# Designing a minibinder against a VRR-NUC domain-containing protein

The target was a VRR-NUC domain-containing protein from Sphingomonadaceae, and the sequence used may represent only one domain of it.

Target sequence: MRSPLDDLLAIAEDGDEPWFIEPKDRLTSSEIQRQQSFIAQMARIAPAVDIVAIPNAGRASDWERIQRWREGARAGALDLVITWAAHHDSDRGVFFAEFKDGQKMPSTQQRERLNRLYRMGHKCGVYRTPETLMKHLMHAGAPFVGRIAA

Starting binder, 72 residues: MSPRNRLGARLLAEKLDPVMISARLRDAAIRYAEGGMTDESVERVEQFPAIPDDVKRAIVETYRAVEAAMGR

Backbone model:
């Protein structure tokens, strides 16, 4: 029989999912639609927050993949880097996020990236709805000027 | 479960922000507290590299709070 301490140590050692992942949902909107909705809402209610999408989509030749790798592209890179002006010592001013549709899970490469970011102390997570990501951004200290739509 | 352990688990659950941590890891930490925290087990937690720093901090702070409230 394993003790509760040994269970905690084993779960932490596994390291697969120390970061947040939004529970699955039954909504039919695509990953891209969810991300677009988030960006549009943020432009209205958090204009001081910068959002950069990292392009990882599309087929590429072997030569193109090598050039992208040399330029810093990496497998499993998250889709969004979200930044704002930090106002206090504890405010990091950065958040890494990935959108998924209601049923998809992050790939092995994405999980490895999330684990790395989390262990460095960066705020990160996997999201399915704009509302949840915006709530987490507010919790992290990002400046909002309006209310999140219900 | 003893009253001491129940208090520790409750306080730890309040400190572990469910917004920023996986449910799996959070639940494991709470179950650990339910089983009874000791000087020795808390030291093992602190020294274990794979436990995130915020979880270590929450466990240590909870342990100290229980000692203060319930006596040594």

All structures and binding effects described here were inferred by computation, and none was observed in an experiment.

The site on the target included a helical stretch bearing nonpolar Leu5, Leu8, Leu9, Ile11 and Ala12 among acidic Asp6, Glu13 and Asp14. It continued through a loop from Glu17 to Phe20 and onto a patch around Phe95, Lys123, Lys135, His136 and His139. The starting binder met the helical stretch with its second and third helices and the loop that followed them. The segment at the end of its first helix, residues 17 to 22, lay against the target's loop and patch.

1. The first mutant carried S22R. Binder Ser22 rested against target Pro18, shared a backbone-to-backbone hydrogen bond with it, and also bonded to the backbone of target Glu17. With arginine swapped in, the binder was predicted to be weaker than the starting design, which was retained. The mutant could not be placed reliably on the target. A long side chain may have been hard to accommodate where the two backbones ran so close.

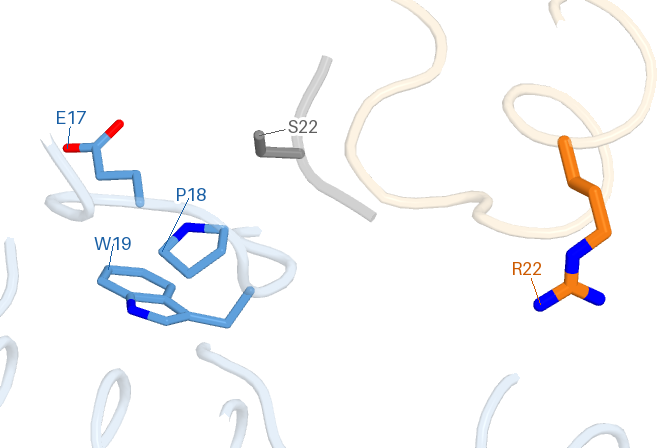
S22R is laid onto the earlier design's pose beside target Glu17, Pro18 and Trp19, with the old side chain in gray, the new one in orange and target residues in blue. Each close-up shows one of several predicted models, with close polar atoms joined by dashes; the description keeps to bonds found in a majority of the models.

2. F48H and P49R were made together. Binder Phe48 lay against target Leu9 and Glu13, while its neighbor Pro49 had no steady partner. The pair seemed to help predicted binding greatly, and this mutant became the best design so far. His48 kept the old contacts and added a hydrogen bond to target Glu13, whereas Arg49 made no lasting contact. Elsewhere, binder Pro18, Leu25 and Ile51 gained packing, while binder Val19 left target His136, Pro52 left target Tyr118, and Ser22 lost its bond to target Glu17. Either the new hydrogen bond or a loop freed from proline could have helped, so neither replacement could be credited alone.

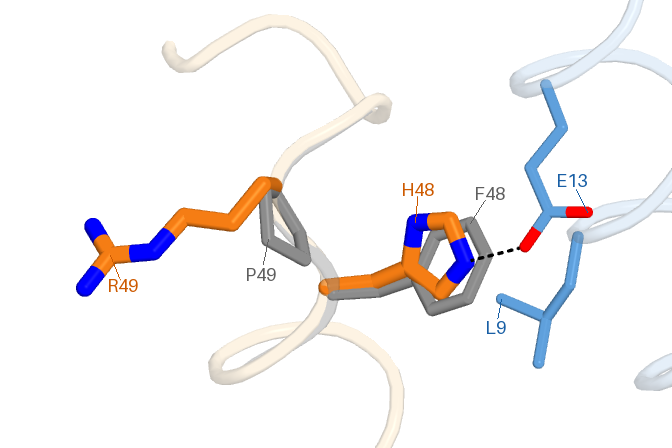
F48H and P49R are shown with target Leu9 and Glu13, the old binder laid onto the new pose.

3. V19Y was combined with S22F. Binder Val19 now had no steady contact, and Ser22 still held target Pro18. Judged against the best design so far, the computed effect was a large reduction in binding, and both replacements were dropped. No dependable pose emerged. The aromatic rings may have crowded the loop, although their effects could not be separated.

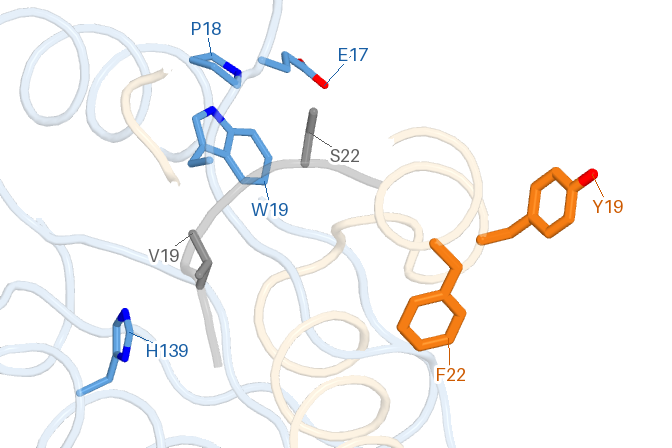
V19Y and S22F are laid onto the earlier design's pose near target Glu17, Pro18, Trp19 and His139.

4. A50R replaced a binder loop alanine that touched target Ala12 and Glu13. The mutant showed essentially no change in predicted affinity, so alanine stayed. Arg50 kept those contacts and binder His48 reached target Ala12, but binder Ile51 lost its packing against target Leu8 and Leu9. The new positive charge also lay near target Arg119, which may have offset any attraction to the acidic helix.

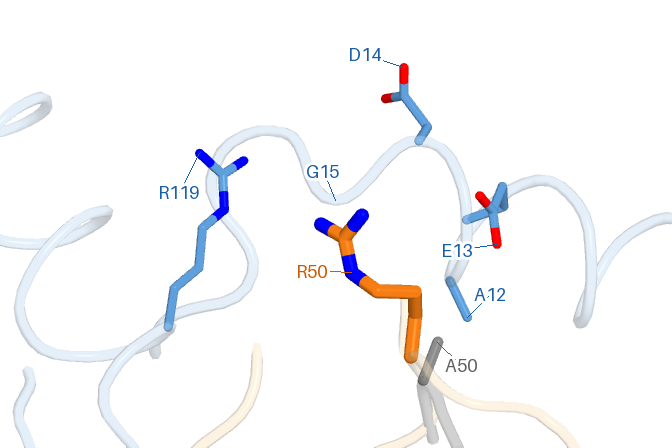
A50R is shown with target Ala12, Glu13, Asp14, Gly15 and Arg119.

5. R64A shortened an arginine in the binder's fourth helix that made no persistent contact with the target. Binding was predicted to be much looser than in the best design so far, and Arg64 was kept. The modelled complex was uncertain, and interface contacts did not explain the loss. The arginine may have supported the binder's own fold or charge balance.

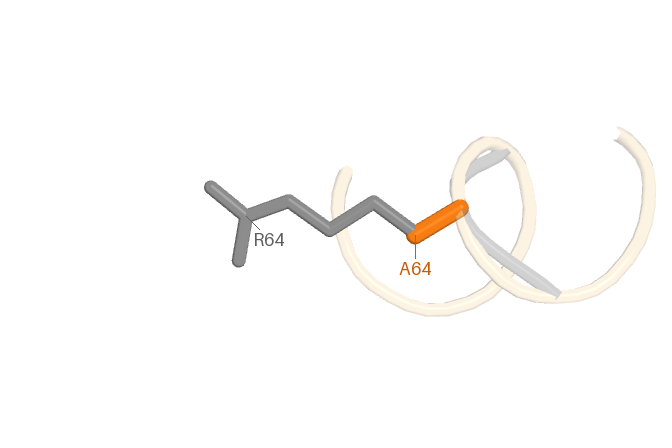
R64A is laid onto the earlier design's pose, with no target residue close enough to be drawn.

6. Y32I changed a tyrosine in the binder's second helix that lay against target Leu5 and Leu8. Swapping in isoleucine gave a much weaker binder in the prediction, and the replacement was discarded. No trustworthy arrangement of the chains was found. Isoleucine is shorter and branches near the backbone, so it probably could not cover the leucines as the ring had.

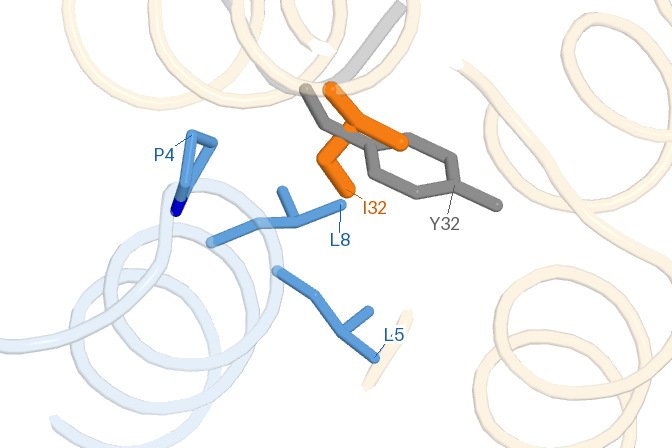
Y32I is laid onto the earlier design's pose beside target Pro4, Leu5 and Leu8.

7. S22I put a branched, nonpolar side chain in place of the binder serine paired with target Pro18. It appeared to hurt computed binding severely, and serine remained. The mutant's position on the target was unresolved. As with arginine, added bulk plausibly hindered the close approach of the loops, this time without any charge being involved.

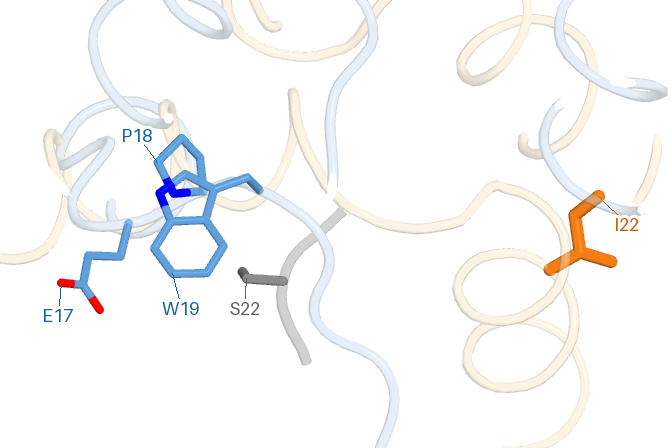
S22I is laid onto the earlier design's pose near target Glu17, Pro18 and Trp19.

8. Y32W enlarged the binder ring that covered target Leu5 and Leu8. Relative to the best design so far, the predicted effect was a large reduction in binding, so tyrosine was retained. Trp32 touched both leucines and target Pro4, and binder Val19 and Pro52 regained their original contacts with target His136 and Tyr118. However, binder Pro18, Met20 and Ile51 lost their packing against target His139, Phe95 and Leu8, respectively. The larger ring may have fitted locally at the expense of the binder's overall seating.

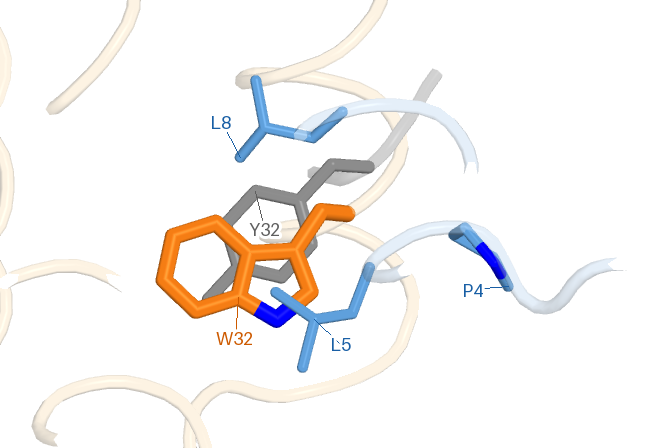
Y32W is shown with target Pro4, Leu5 and Leu8.

9. S22W introduced tryptophan where the binder's serine lay against target Pro18. Modelled with the target, this mutant showed a large loss in affinity and was set aside. It gave no reliable structure from which to read contacts, but the result was consistent with limited room beside the target loop.

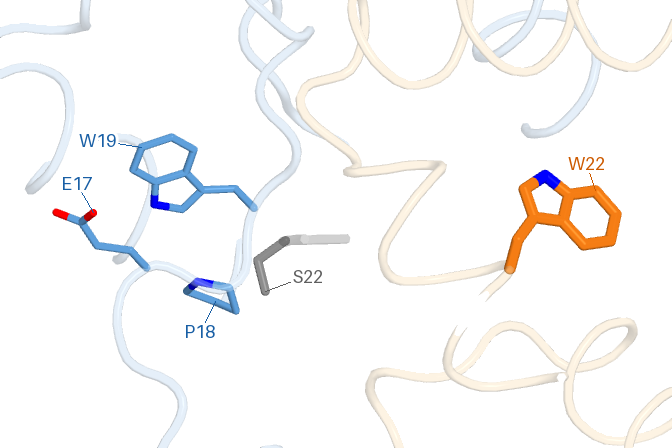
S22W is laid onto the earlier design's pose beside target Glu17, Pro18 and Trp19.

10. A50M lengthened the binder alanine next to target Ala12 and Glu13. The mutant was expected to bind far more loosely than the best design so far and was not carried forward. Its placement was uncertain. Size alone could not explain the loss, since arginine had been tolerated; perhaps the charged surroundings suited a long polar side chain better than a long nonpolar one.

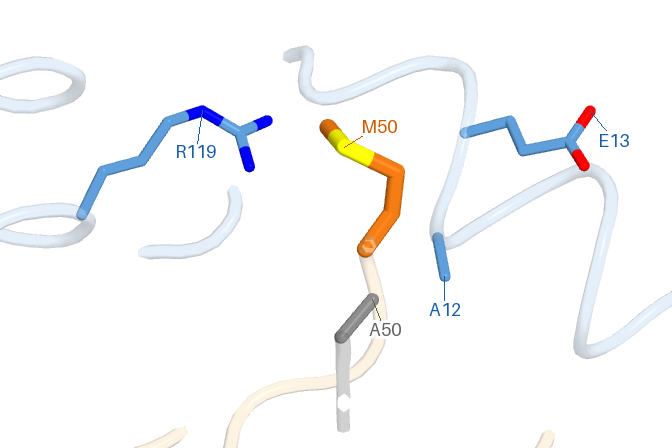
A50M is shown with target Ala12, Glu13 and Arg119.

11. Y32L put leucine in place of the binder tyrosine that contacted target Leu5 and Leu8. With this swap the binder ended up much weaker by prediction, and tyrosine again stayed. No well-defined complex resulted. Leucine is nonpolar and suits helices, so those properties were apparently insufficient, and the position seemed to depend on tyrosine's particular shape or its hydroxyl.

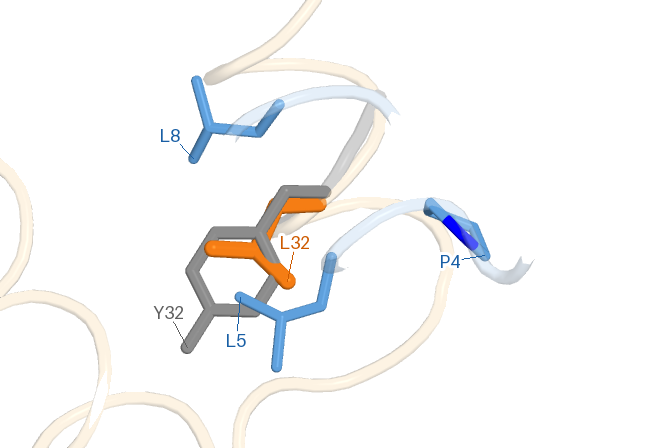
Y32L is laid onto the earlier design's pose near target Pro4, Leu5 and Leu8.

12. V19R placed a charge at a binder loop position with no steady target partner. It seemed to hurt predicted binding and was dropped. Arg19 found no partner either, and the binder shifted. Its Ala28 took over from Leu25 against target Ile11, its Pro18 left target His139, and its Ser22 lost the backbone bond to target Pro18. A positive charge may have been unwelcome near target Lys135, although no direct contact showed this.

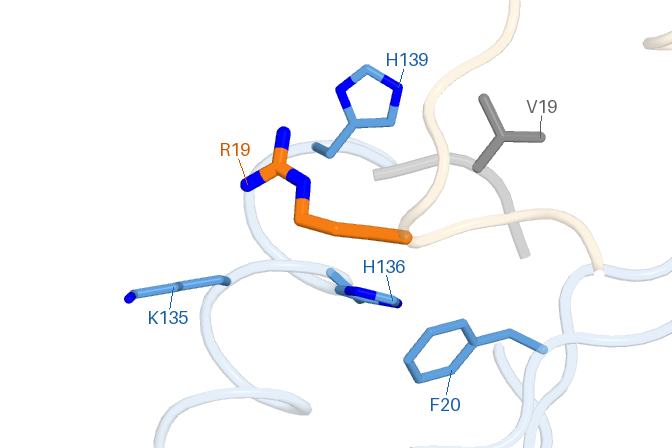
V19R is shown with target Phe20, Lys135, His136 and His139.

13. V19I added one carbon to the same binder valine, which still lacked a stable contact. The computed effect on binding was an improvement, and this mutant became the best design so far. Ile19 only grazed target His139, while binder Ile51 lost packing against target Leu9 and binder Asp54 lost a salt bridge to target Lys123. A little more nonpolar reach may have helped, but the contacts did not clearly account for the gain.

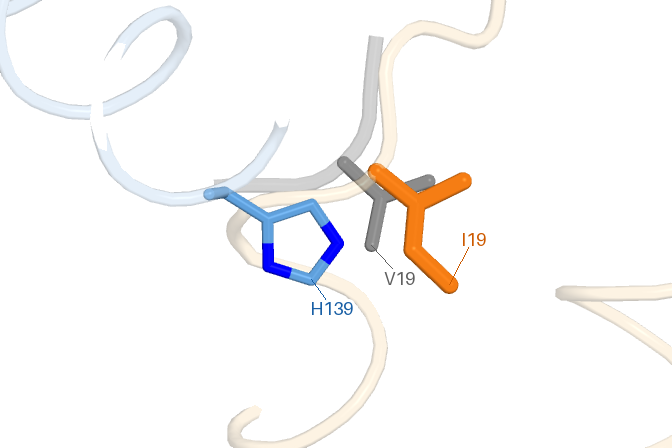
V19I is shown with target His139.

14. Y32M and I51E were introduced together. Binder Tyr32 covered target Leu5 and Leu8, and binder Ile51 lightly brushed target Leu9 and Ala12. The mutant showed a large loss in predicted affinity, and neither replacement was kept. Its binding mode remained undefined. Removing the ring and bringing a carboxylate toward a nonpolar face bordered by acids were both plausible causes.

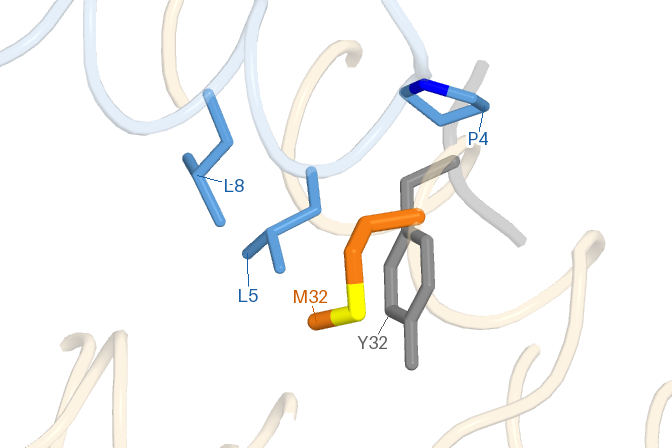
Y32M is shown with target Pro4, Leu5 and Leu8.

15. D17S was paired with I21M. Binder Asp17 had marginal contact with target His136, as did binder Ile21 with target Pro18, Trp19, Phe20 and Tyr118. The prediction was for looser binding than in the best design so far, which stood unchanged. Ser17 made a backbone hydrogen bond to target His136, and Met21 skimmed the same target loop but no longer reached Tyr118. Losing a negative charge near the target's lysines, or exchanging a branched side chain for a flexible one, may have outweighed the new bond.

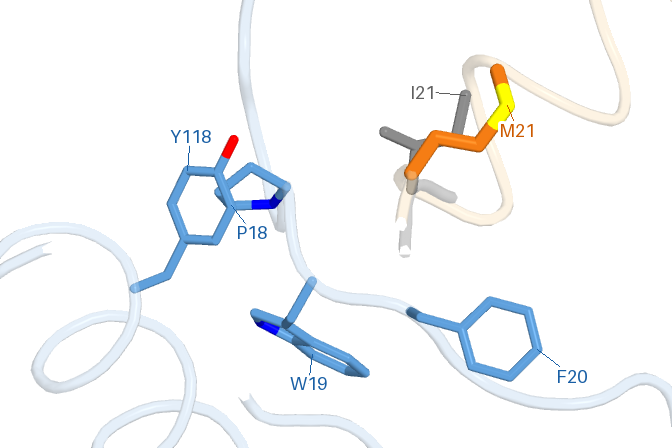
I21M is shown with target Pro18, Trp19, Phe20 and Tyr118.

16. M20P replaced the binder methionine that sat against target Phe95, Lys123 and His136. Swapping in proline produced a much stronger predicted binder, which became the best design so far. Pro20 kept the same partners, binder Ile19 settled against target His139, and binder Asp54 recovered its salt bridge with target Lys123. Because proline restricts backbone rotation, it probably held the loop in a shape suited to this patch.

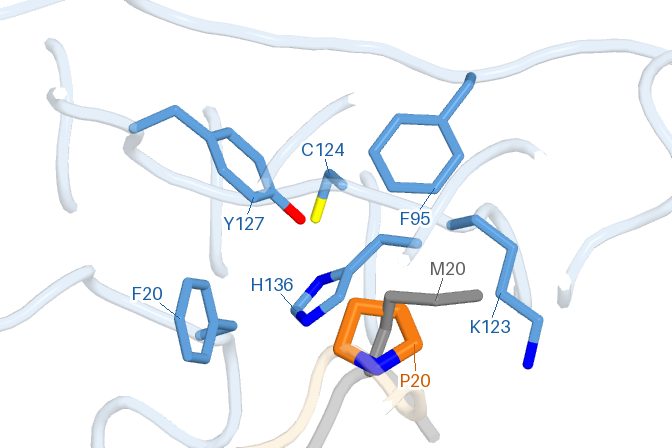
M20P is shown with target Phe20, Phe95, Lys123, Cys124, Tyr127 and His136.

17. H48F restored the original residue where binder His48 touched target Leu9 and Glu13 and hydrogen bonded to the latter. The change seemed neutral for predicted binding, and histidine was retained. Phe48 preserved the packing without the hydrogen bond, suggesting that the bond contributed little here. This pointed toward P49R as the source of the second mutant's gain, although that replacement was never tested alone.

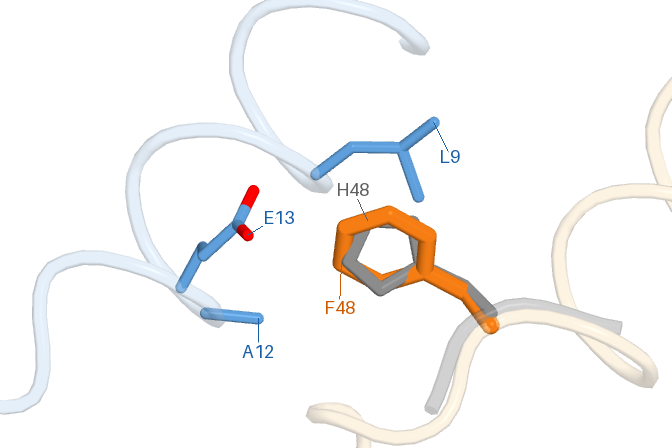
H48F is shown with target Leu9, Ala12 and Glu13.

18. P18L was combined with S22M. The binder's Pro18 lay against target Lys135 and His139, while its Ser22 paired with the target's Pro18. Against the best design so far, the computed effect was a reduction in binding, and both replacements were rejected. Met22 kept the packing and backbone bond, so a larger residue could fit there, though perhaps at a cost. Leu18 retained only target His139, and binder Asp17 traded its salt bridge with target Lys135 for a backbone bond to target His136. The lost hold on Lys135 may have mattered, but neither replacement was isolated.

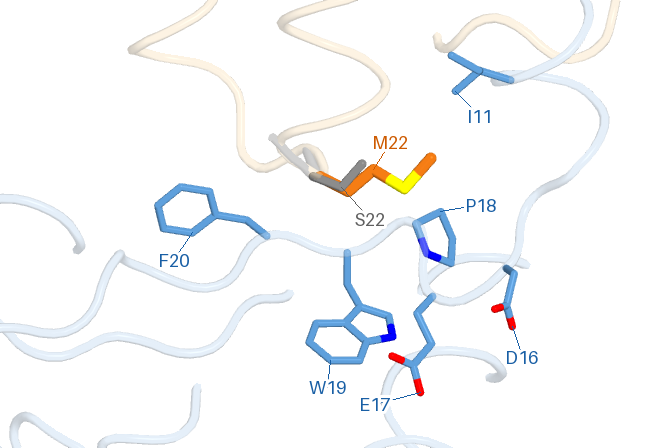
S22M is shown with target Ile11, Asp16, Glu17, Pro18, Trp19 and Phe20.

The best design overall was the sixteenth mutant, carrying V19I, M20P, F48H and P49R. It was predicted to bind far better than the starting design, and its interface was modelled with confidence.

Final sequence: MSPRNRLGARLLAEKLDPIPISARLRDAAIRYAEGGMTDESVERVEQHRAIPDDVKRAIVETYRAVEAAMGR

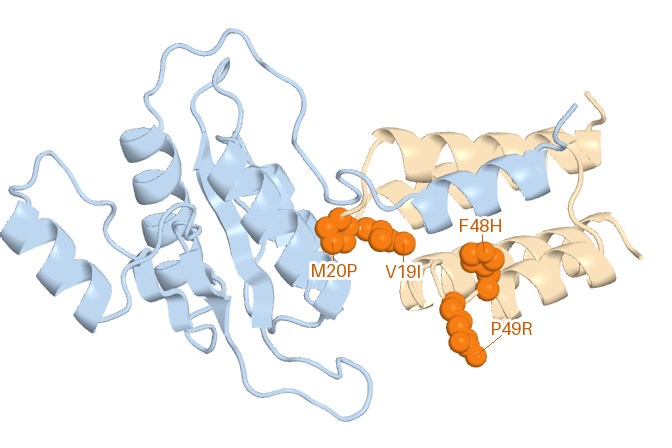
The whole final complex is shown with the target in pale blue, the binder in pale orange and the side chains changed by V19I, M20P, F48H and P49R as orange spheres.

Along the target's helical stretch, the predictions favored a nonpolar face bordered by positive charges. Binder Leu25, Ala28, Tyr32, Ala50 and Ile51 covered target Pro4, Leu5, Leu8, Ile11 and Ala12, while binder Arg24 and Arg44, neither of which was varied, formed salt bridges with target Asp14 and Asp6. Tyrosine was preferred at binder position 32. Histidine or phenylalanine served at 48 against target Leu9 and Glu13, with arginine beside it at 49, and alanine or arginine served at 50.

At the target's loop and patch, the predictions favored a compact and probably stiff binder loop, with proline at 20, isoleucine at 19 and a small serine at 22 bonded through its backbone to target Pro18. Binder Pro18 added packing, and binder Asp17 and Asp54 paired with target Lys135 and Lys123. The changes to avoid, by these predictions, were bulky residues at binder position 22, aliphatic residues or tryptophan at 32, arginine at 19, methionine at 50, and alanine in place of Arg64, even though that residue lay outside the interface.